# Fitting an antibody to the basic helices of uL29

Lysine and arginine make an awkward binding surface: their charged tips need water or polar partners, while their long stems can pack like hydrocarbons. This helical site on uL29, a protein of the bacterial large ribosomal subunit, mixes both with exposed nonpolar side chains. All structures and binding outcomes here were predicted from modelled interfaces, not measured.

Target sequence: MKNSELTSLTMEELHNRLLSEREQLQKLKFAHAISPIENPMKIKETRKTIARILSVINNKEQSKG

Starting antibody Fv: VH: QVQLVQSGAEVKKPGASVKVSCKASGYTFTPALMNWVRQAPGQGLEWMGEIALEIDDKYYDEKFQGRVTMTRDTSISTAYMELSRLRSDDTAVYYCARPDWEDLDSLAYWGQGTTVTVSS VL: DIQMTQSPSFLSASVGDRVTITCRASQSIGSPLAWYQQKPEKAPKRLIYKASTLSSGVPSRFSGSGSGTEFTLTISSLQPEDFATYYCQQLYSNSDTFGQGTKLEIK

In silico complex, binder last:
């Protein structure tokens, strides 16, 4: 997920995406604990996506004042 | 203007634990992926793990799994790394480090380092 | 996990020389590769990120290139303040491993 795609989202859309990505992260971590040969790169990518969403949320809150 | 200020040097005996703190001060941007990196005397940099501070999500390098614990207290902008069952080869400088908003795939800000000495 | 192998381990050079440090990944990685400079008793300083992007405030004599498994850091005209140890780091995998370092010495 690119930052440019995220910056175009509303605050509501960003928070909804954040909840979805957090749920995905928990599912991936659970699957990894059961079968470590599943794609561990998705855990790293999901964690990065969550960090990007949080960064965009914080940036919009600071711009707002 | 972001600063990462770490706790002071520690001298420990084998078998003990050490907990190093890393406080962010000044202007700080999310994302909050705090990394811990150590460097034994005369040796290279060794990545230990990371913690996503906002959601308290952690990943440790296999070498430290079971001995390292990374935590945070967001109310005081402080991250912690605790290493248990210390051995003499855990003697190192321990750094906290984090990315900036320009790139989540590099470590832009580094703490000053905390020297941990493990000796009998 | 992905191992990063730097070469050379030691490099002796004179002021004004062009130097190149190589970092090889054990498997193909994308652009999450960074270069750091570390002087004695100091924390590392980021020079390059995304393999080729120069960090703010870093002199233009530093450049990065490469893709896949081979990456290079180049200093086009070595200055006295450039004598340090240089590290690469891949941040593609779940463990963000460093190369073992290259110590750059004066002559």
């Amino acid at each position: 997920m690119k930052n440019s795609e995220l910056t175009s989202l509303t605050m509501e859309e960003l928070h909804n995406r954040l909840l979805s990505e957090r749920e995905q992260l928990q599912k991936l971590k659970f699957a990894h604990a059961i079968s470590p040969i599943e794609n561990p790169m998705k855990i790293k990518e999901t964690r990065k996506t969550i960090a990007r969403i949080l960064s965009v949320i914080n940036n919009k809150e600071q711009s707002k004042g | 203007q972001v600063q990462l200020v770490q706790s002071g040097a520690e001298v420990k005996k084998p078998g003990a634990s050490v907990k190093v703190s890393c406080k962010a001060s000044g202007y700080t941007f999310t994302p909050a992926l705090m990394n811990w990196v150590r460097q034994a005397p005369g040796q290279g940099l060794e990545w230990m793990g990371e913690i996503a501070l906002e959601i308290d999500d952690k990943y440790y390098d296999e070498k430290f799994q079971g001995r390292v614990t990374m935590t945070r207290d967001t109310s005081i902008s402080t991250a912690y790394m605790e290493l248990s069952r210390l051995r003499s080869d855990d003697t190192a400088v321990y750094y906290c480090a984090r990315p900036d908003w320009e790139d989540l795939d590099s470590l832009a800000y580094w703490g000053q380092g905390t020297t941990v000495t493990v000796s009998s | 996990d992905i191992q990063m192998t730097q070469s050379p381990s030691f490099l002796s050079a004179s002021v004004g020389d062009r130097v190149t440090i190589t970092c090889r990944a054990s498997q193909s990685i994308g652009s999450p590769l960074a270069w750091y400079q570390q002087k004695p008793e100091k924390a590392p300083k980021r020079l390059i990120y995304k393999a080729s992007t120069l960090s703010s405030g870093v002199p233009s004599r530093f450049s990065g290139s490469g893709s896949g498994t081979e990456f290079t850091l180049t200093i086009s005209s070595l200055q006295p303040e450039d004598f340090a140890t240089y590290y690469c780091q891949q941040l593609y995998s779940n463990s963000d491993t460093f190369g073992q370092g290259t110590k750059l010495e004066i002559k």

Numbering runs sequentially along each chain. Each candidate was built from, and compared with, the best design so far, called the baseline.

## The heavy-chain loops and light-chain CDR3

The first candidate combined heavy-chain P31→T/A52→N/W101→L. P31 had grazed target A51 and S55, A52 had grazed target R47, and W101 had no stable contact. Together, the edits helped predicted binding and entered the baseline. L101 lay against target S55 and N59, its backbone hydrogen-bonding to target N3, while T31 and N52 made only glancing contacts. Leucine may have fitted better, but its contribution was not isolated.

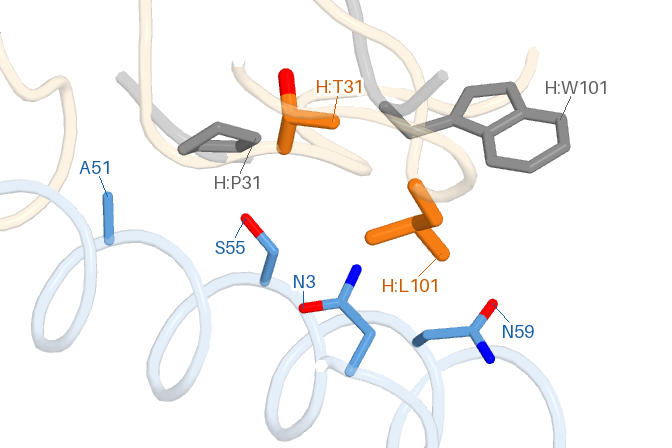
Heavy-chain W101→L/P31→T near target N3, A51, S55 and N59, with old side chains gray, new ones orange and target residues blue. These views use one predicted model apiece and draw its polar contacts as dashes; the text goes by what most predictions agree on, which may be fewer bonds.

Heavy-chain D57→G/L101→F/D105→E altered that leucine and two salt-bridging acids: D57 had paired with target K29 and R47, and D105 with target K48. With these edits, modelled binding appeared greatly diminished. No reliable pose emerged, though removing D57's charge was a plausible cause.

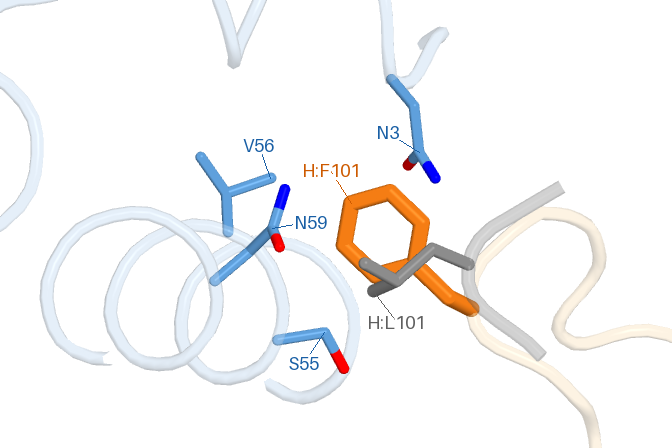
Heavy-chain L101→F near target N3, S55, V56 and N59.

Light-chain S93→N replaced a serine that touched target M41 and hydrogen-bonded through its backbone to target K44. The prediction made this a losing edit. Asparagine held neither contact, perhaps because the loop sat differently.

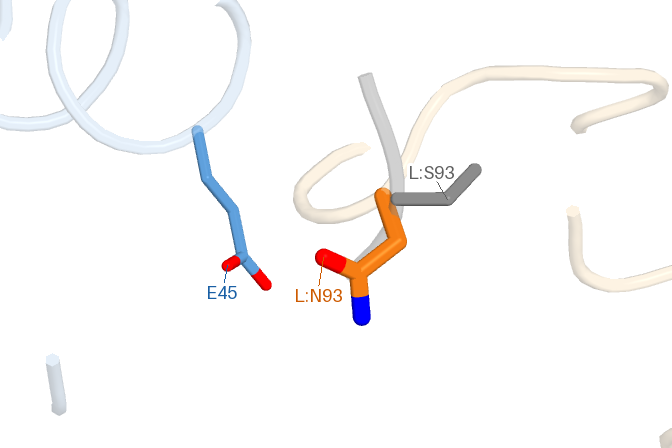
Light-chain S93→N near target E45, with the old binder overlaid on the new pose.

Next came heavy-chain F29→T/A32→Y/L33→W. F29 had brushed target N58 and Q62, A32 had touched target L54 and made a backbone hydrogen bond to target S55, and L33 had rested on target A51. The takeaway was that predicted binding deteriorated. There was no dependable pose, but two large rings may have crowded the helix.

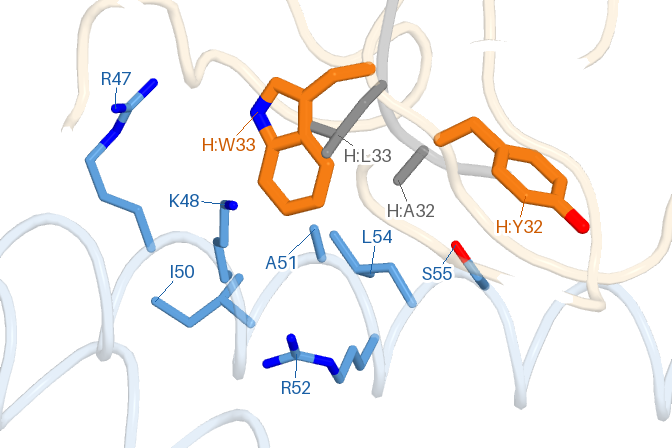
Heavy-chain L33→W/A32→Y overlaid on the earlier pose, near target K48, A51, L54 and S55.

Heavy-chain A32→P revisited the alanine beside target L54 and S55, together with light-chain Y92→L, where tyrosine had touched target M41. The target was predicted to find this a tighter partner, and both edits were carried forward. Proline lost the backbone hydrogen bond but contacted target A51 and L54, while leucine stayed against target M41. Compact nonpolar side chains seemed to suit these patches, although neither edit could be credited alone.

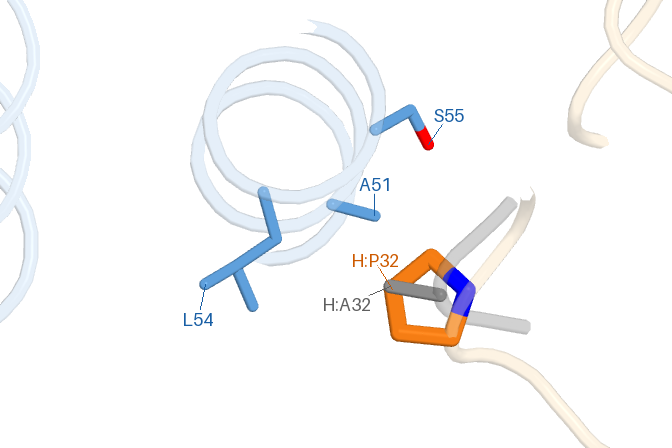
Heavy-chain A32→P near target A51, L54 and S55.

## Heavy-chain CDR2 and the basic patch

Heavy-chain E50→W/D57→W came with light-chain D96→E. E50 had paired with target K48 and D57 with target K29 and R47, whereas D96 had no persistent partner in this baseline. Recognition was expected to deteriorate sharply. The complex could not be placed reliably; exchanging two acids for bulky rings probably left positive charges unmatched.

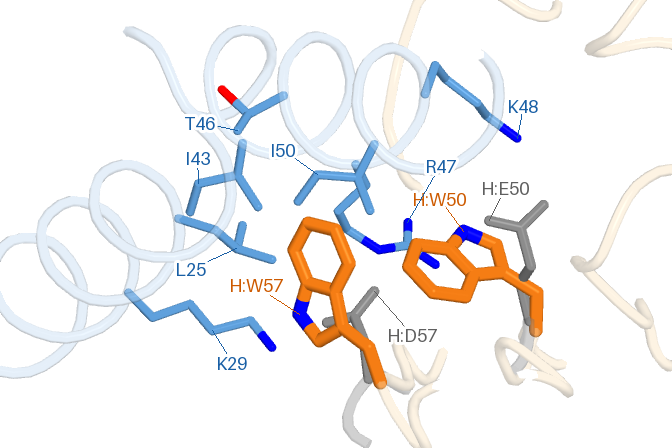
Heavy-chain D57→W/E50→W overlaid on the earlier pose, near target K29, R47 and K48.

Heavy-chain Y59→L/D105→T replaced a tyrosine lying against target R47 and an acid paired with target K48. The pair badly hurt computed binding. L59 contacted target K44 and R47, and T105 still touched target K48, but the salt bridge was gone, as was heavy-chain L104's backbone hydrogen bond to that lysine. Packing apparently could not replace those polar interactions.

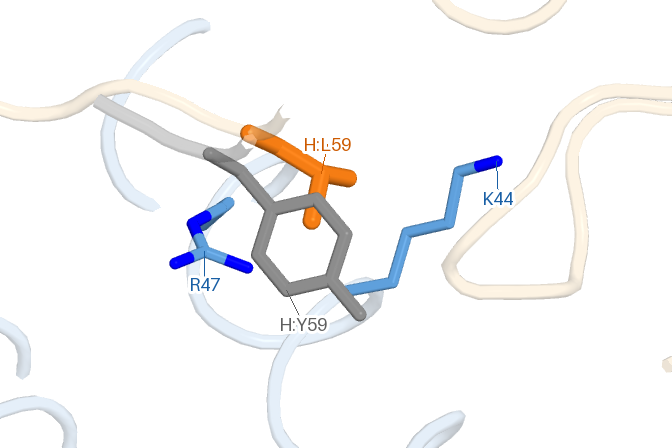
Heavy-chain Y59→L near target K44 and R47.

Heavy-chain D57→K reversed the charge facing target K29 and R47. In its presence, predicted binding appeared much weaker. No trustworthy pose was found, but repulsion was a likely reason. Every candidate that removed this aspartate fared far worse, consistent with a need for negative charge here.

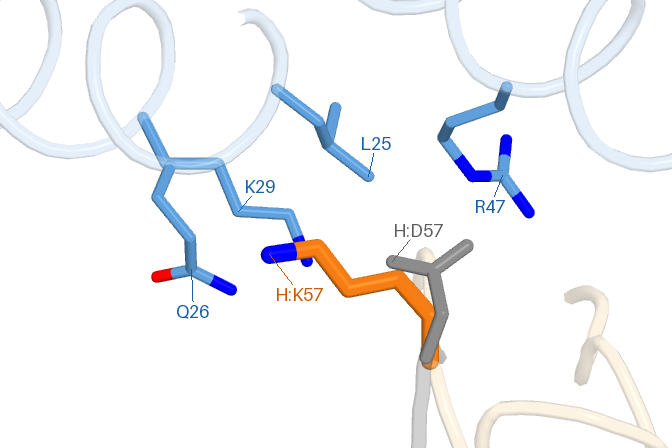
Heavy-chain D57→K overlaid on the earlier pose, near target L25, Q26, K29 and R47.

Heavy-chain I55→N put an amide where isoleucine had leaned on target R22. It was a heavy loser for predicted binding. The pose was unresolved, so one could only infer that the arginine's stem and its surroundings preferred an aliphatic neighbour.

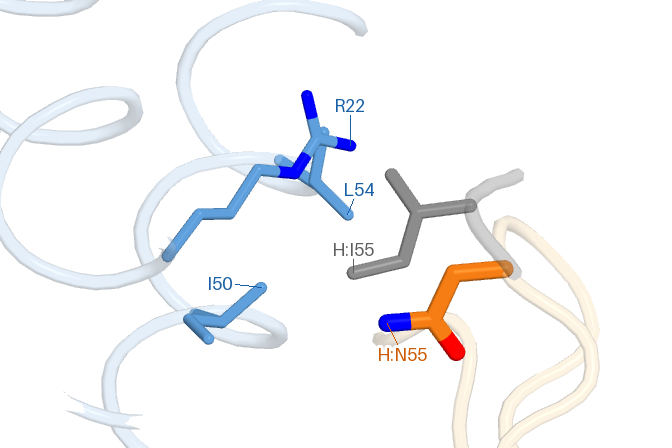
Heavy-chain I55→N near target R22, I50 and L54.

## The light-chain rim and both CDR3 loops

Light-chain P32→K changed a CDR1 residue with no lasting target contact. Computed binding improved, and the edit joined the baseline. Lysine made no lasting contact either, and heavy-chain Y59 stopped packing against target R47. The contacts did not explain the gain.

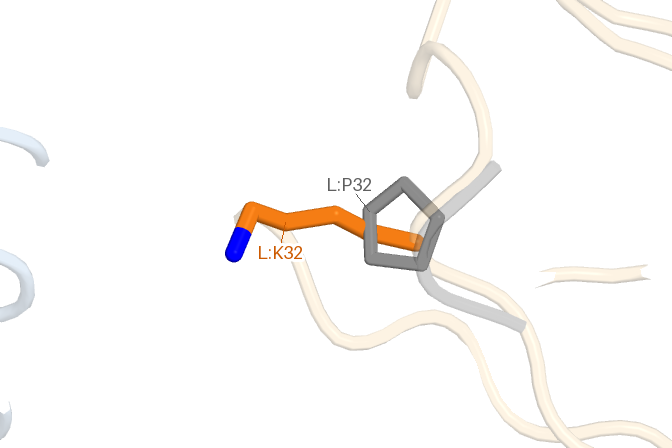
Light-chain P32→K, with no target residue close enough to draw.

Heavy-chain L104→W/D105→W enlarged adjacent CDR3 residues. L104 had covered target K48, A51 and R52, its backbone hydrogen-bonding to the same lysine that D105 salt-bridged. The modelled antibody became a looser partner. W104 kept the backbone bond and reached target S55, while W105 spread over target K44, E45 and K48. Again, new packing probably failed to repay the lost salt bridge.

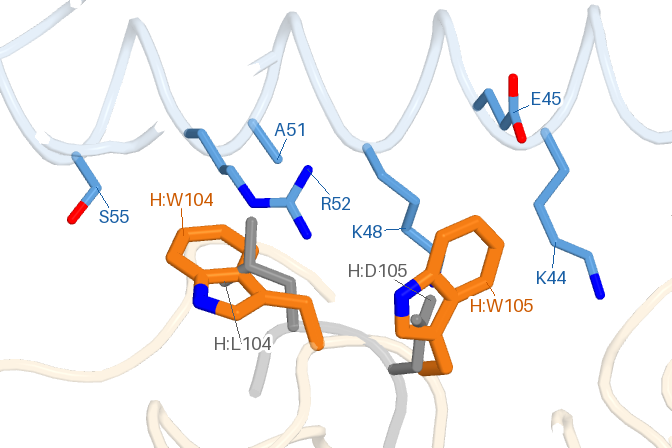
Heavy-chain L104→W/D105→W near target K44, E45, K48, A51, R52 and S55.

Light-chain Q27→M altered another residue without a regular target partner. Recognition was predicted to continue essentially unaltered, so the baseline stayed. Methionine only skimmed target M41, presumably too lightly to matter.

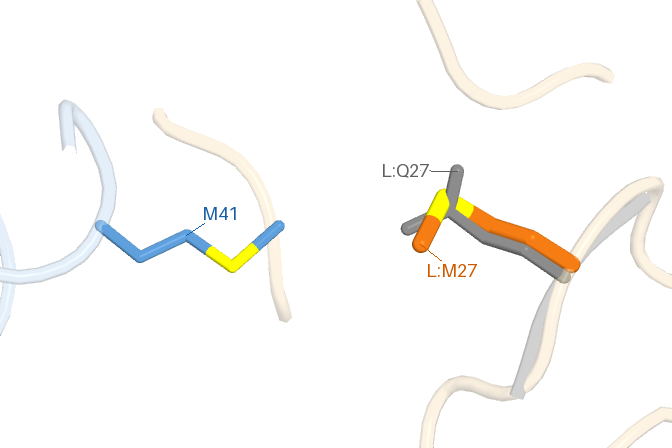
Light-chain Q27→M near target M41.

Heavy-chain I55→Y accompanied light-chain L91→Y/N94→D. I55 had touched target R22, L91's backbone had hydrogen-bonded to target K44, and N94 had bonded to the backbone of target P40 and K44. The combination severely hurt predicted binding. Y55 added contacts with target L25 and I50, and Y91 kept its bond, but D94 lost the asparagine's bonds. Aspartate cannot donate a hydrogen bond to a backbone carbonyl, which offered one explanation, though either tyrosine could have contributed.

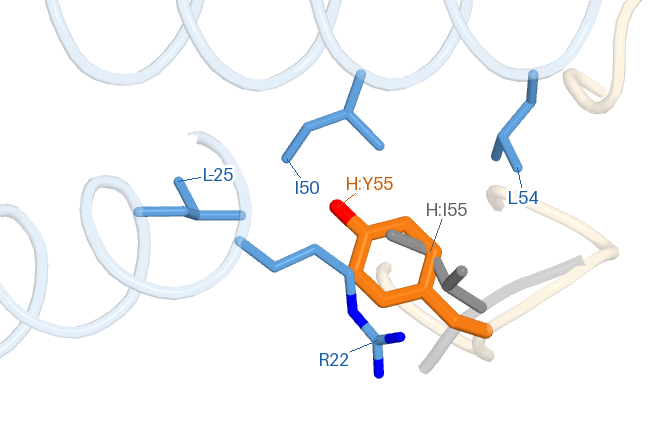
Heavy-chain I55→Y near target R22, L25, I50 and L54.

Heavy-chain T30→I/L104→Y was combined with light-chain S93→Q. T30 had grazed target S55, L104 had covered target K48, A51 and R52, and S93's backbone had bonded to target K44. Modelled binding appeared largely unaffected, and the edits were not kept. I30 remained peripheral, Y104 gained a hydrogen bond to target S55, and Q93 lost the backbone bond. Gains and losses may have cancelled.

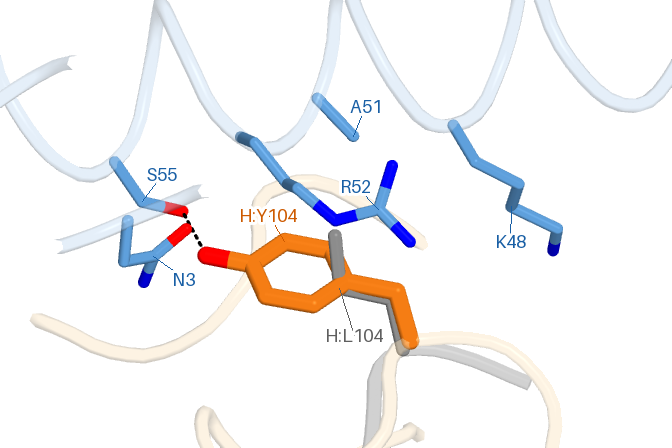
Heavy-chain L104→Y near target N3, K48, A51, R52 and S55.

## Around target A51, M41 and L54

Heavy-chain L33→F enlarged the side chain resting on target A51. For predicted binding, it lost by a wide margin. Phenylalanine touched target K48 and A51, but the pose shifted and heavy-chain P32 lost its hold on target A51 and L54. Together with the earlier tryptophan candidate, this suggested too little room for a ring.

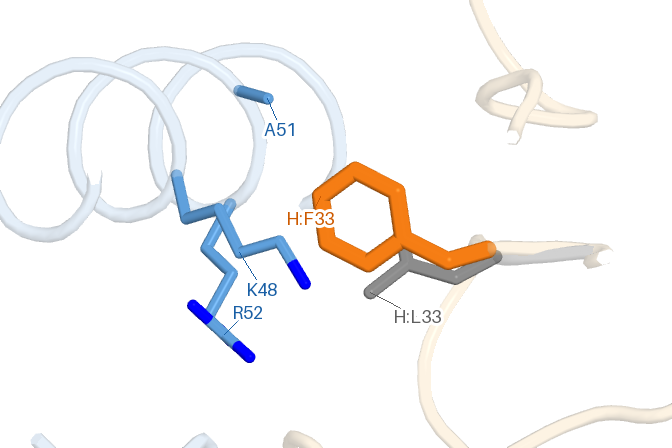
Heavy-chain L33→F near target K48, A51 and R52, with the old binder overlaid on the new pose.

Heavy-chain N52→L came with light-chain L92→W. N52 had brushed target I50, A51 and L54, and L92 had rested on target M41. The upshot was a steep fall in computed binding. L52 settled against target R47 and A51, and W92 against target P40 and M41. However, heavy-chain E50 lost its salt bridge to target K48, which now lay near the like charge of light-chain K32. The added bulk may have disturbed the charge pairing.

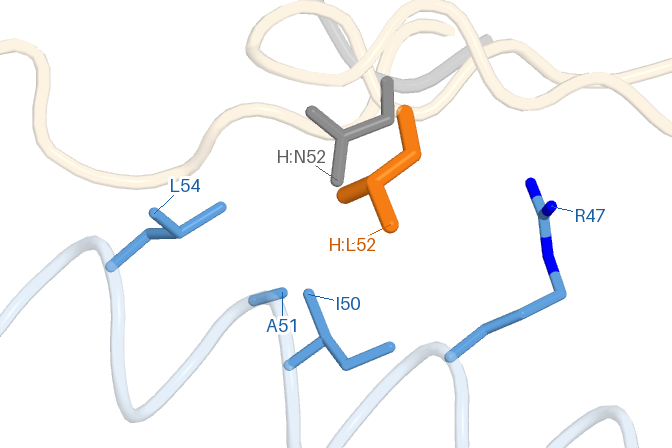
Heavy-chain N52→L near target R47, I50, A51 and L54.

Light-chain L92→D/D96→E changed the leucine on target M41 and an aspartate by then paired with target K44. The target was expected to find this a looser partner. E96 bridged target K44 and K48, but D92 scarcely reached target M41. Losing nonpolar packing plausibly outweighed the added salt bridge.

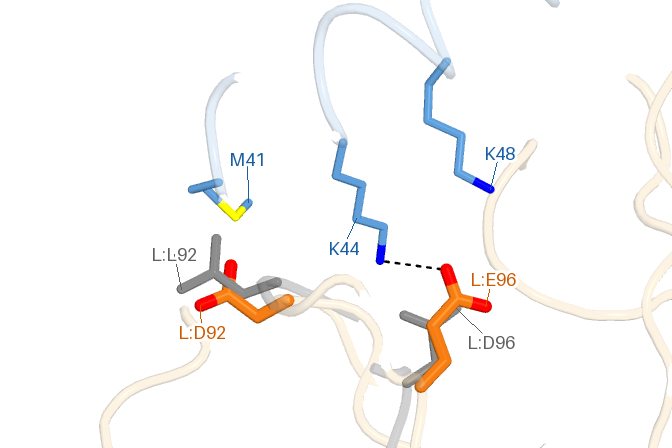
Light-chain D96→E/L92→D near target M41, K44 and K48.

Heavy-chain E54→R and light-chain D96→N removed acids that had, respectively, hydrogen-bonded to target N58 and salt-bridged target K44. Predicted recognition stayed about level, and the baseline was retained. R54 lay against target L54, while N96 hydrogen-bonded to target K44. These substitute contacts may have sufficed, suggesting that not every acid was essential.

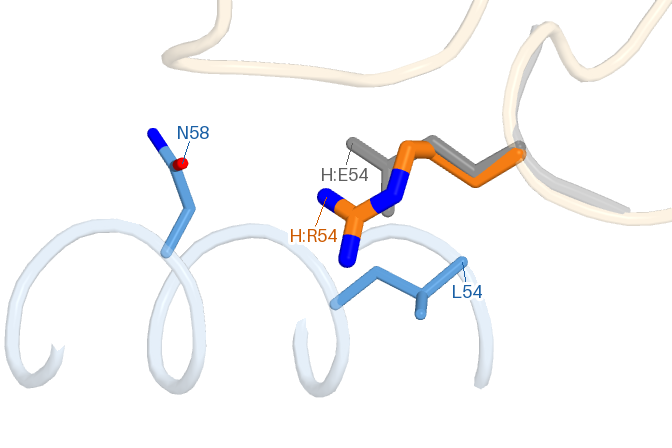
Heavy-chain E54→R near target L54 and N58.

## The whole interface

The best design carried heavy-chain P31→T/A32→P/A52→N/W101→L and light-chain P32→K/Y92→L. Its predicted binding was far better than the starting antibody's, with moderate confidence in the modelled interface.

Final sequence: VH: QVQLVQSGAEVKKPGASVKVSCKASGYTFTTPLMNWVRQAPGQGLEWMGEINLEIDDKYYDEKFQGRVTMTRDTSISTAYMELSRLRSDDTAVYYCARPDLEDLDSLAYWGQGTTVTVSS VL: DIQMTQSPSFLSASVGDRVTITCRASQSIGSKLAWYQQKPEKAPKRLIYKASTLSSGVPSRFSGSGSGTEFTLTISSLQPEDFATYYCQQLLSNSDTFGQGTKLEIK

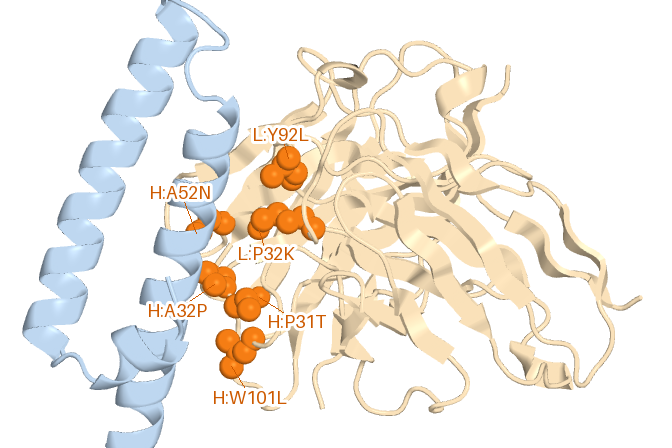
The final complex, with the target pale blue, the binder pale orange and side chains that differ from the start as orange spheres.

The predictions favored acids at particular places: heavy-chain D57 facing target K29 and R47 and, on the evidence of combined edits, heavy-chain D105 facing target K48. Heavy-chain E50 also paired with this basic patch, whereas heavy-chain E54 and light-chain D96 could be replaced together at little apparent cost.

Around those charges, they favored modest aliphatic side chains: heavy-chain P32 and L33 over target A51, heavy-chain I55 against target R22, and light-chain L92 on target M41. Heavy-chain L104 covered target K48, A51 and R52, but its position seemed more tolerant of size. Light-chain S93 and N94 supplied hydrogen bonds around target P40 and K44, where a small residue and an amide, respectively, appeared preferable.

The predictions argued most clearly against positive charge at heavy-chain 57, an aromatic ring at heavy-chain 33 and a polar amide at heavy-chain 55. More broadly, they disfavored extra packing bought at the expense of the central salt bridges.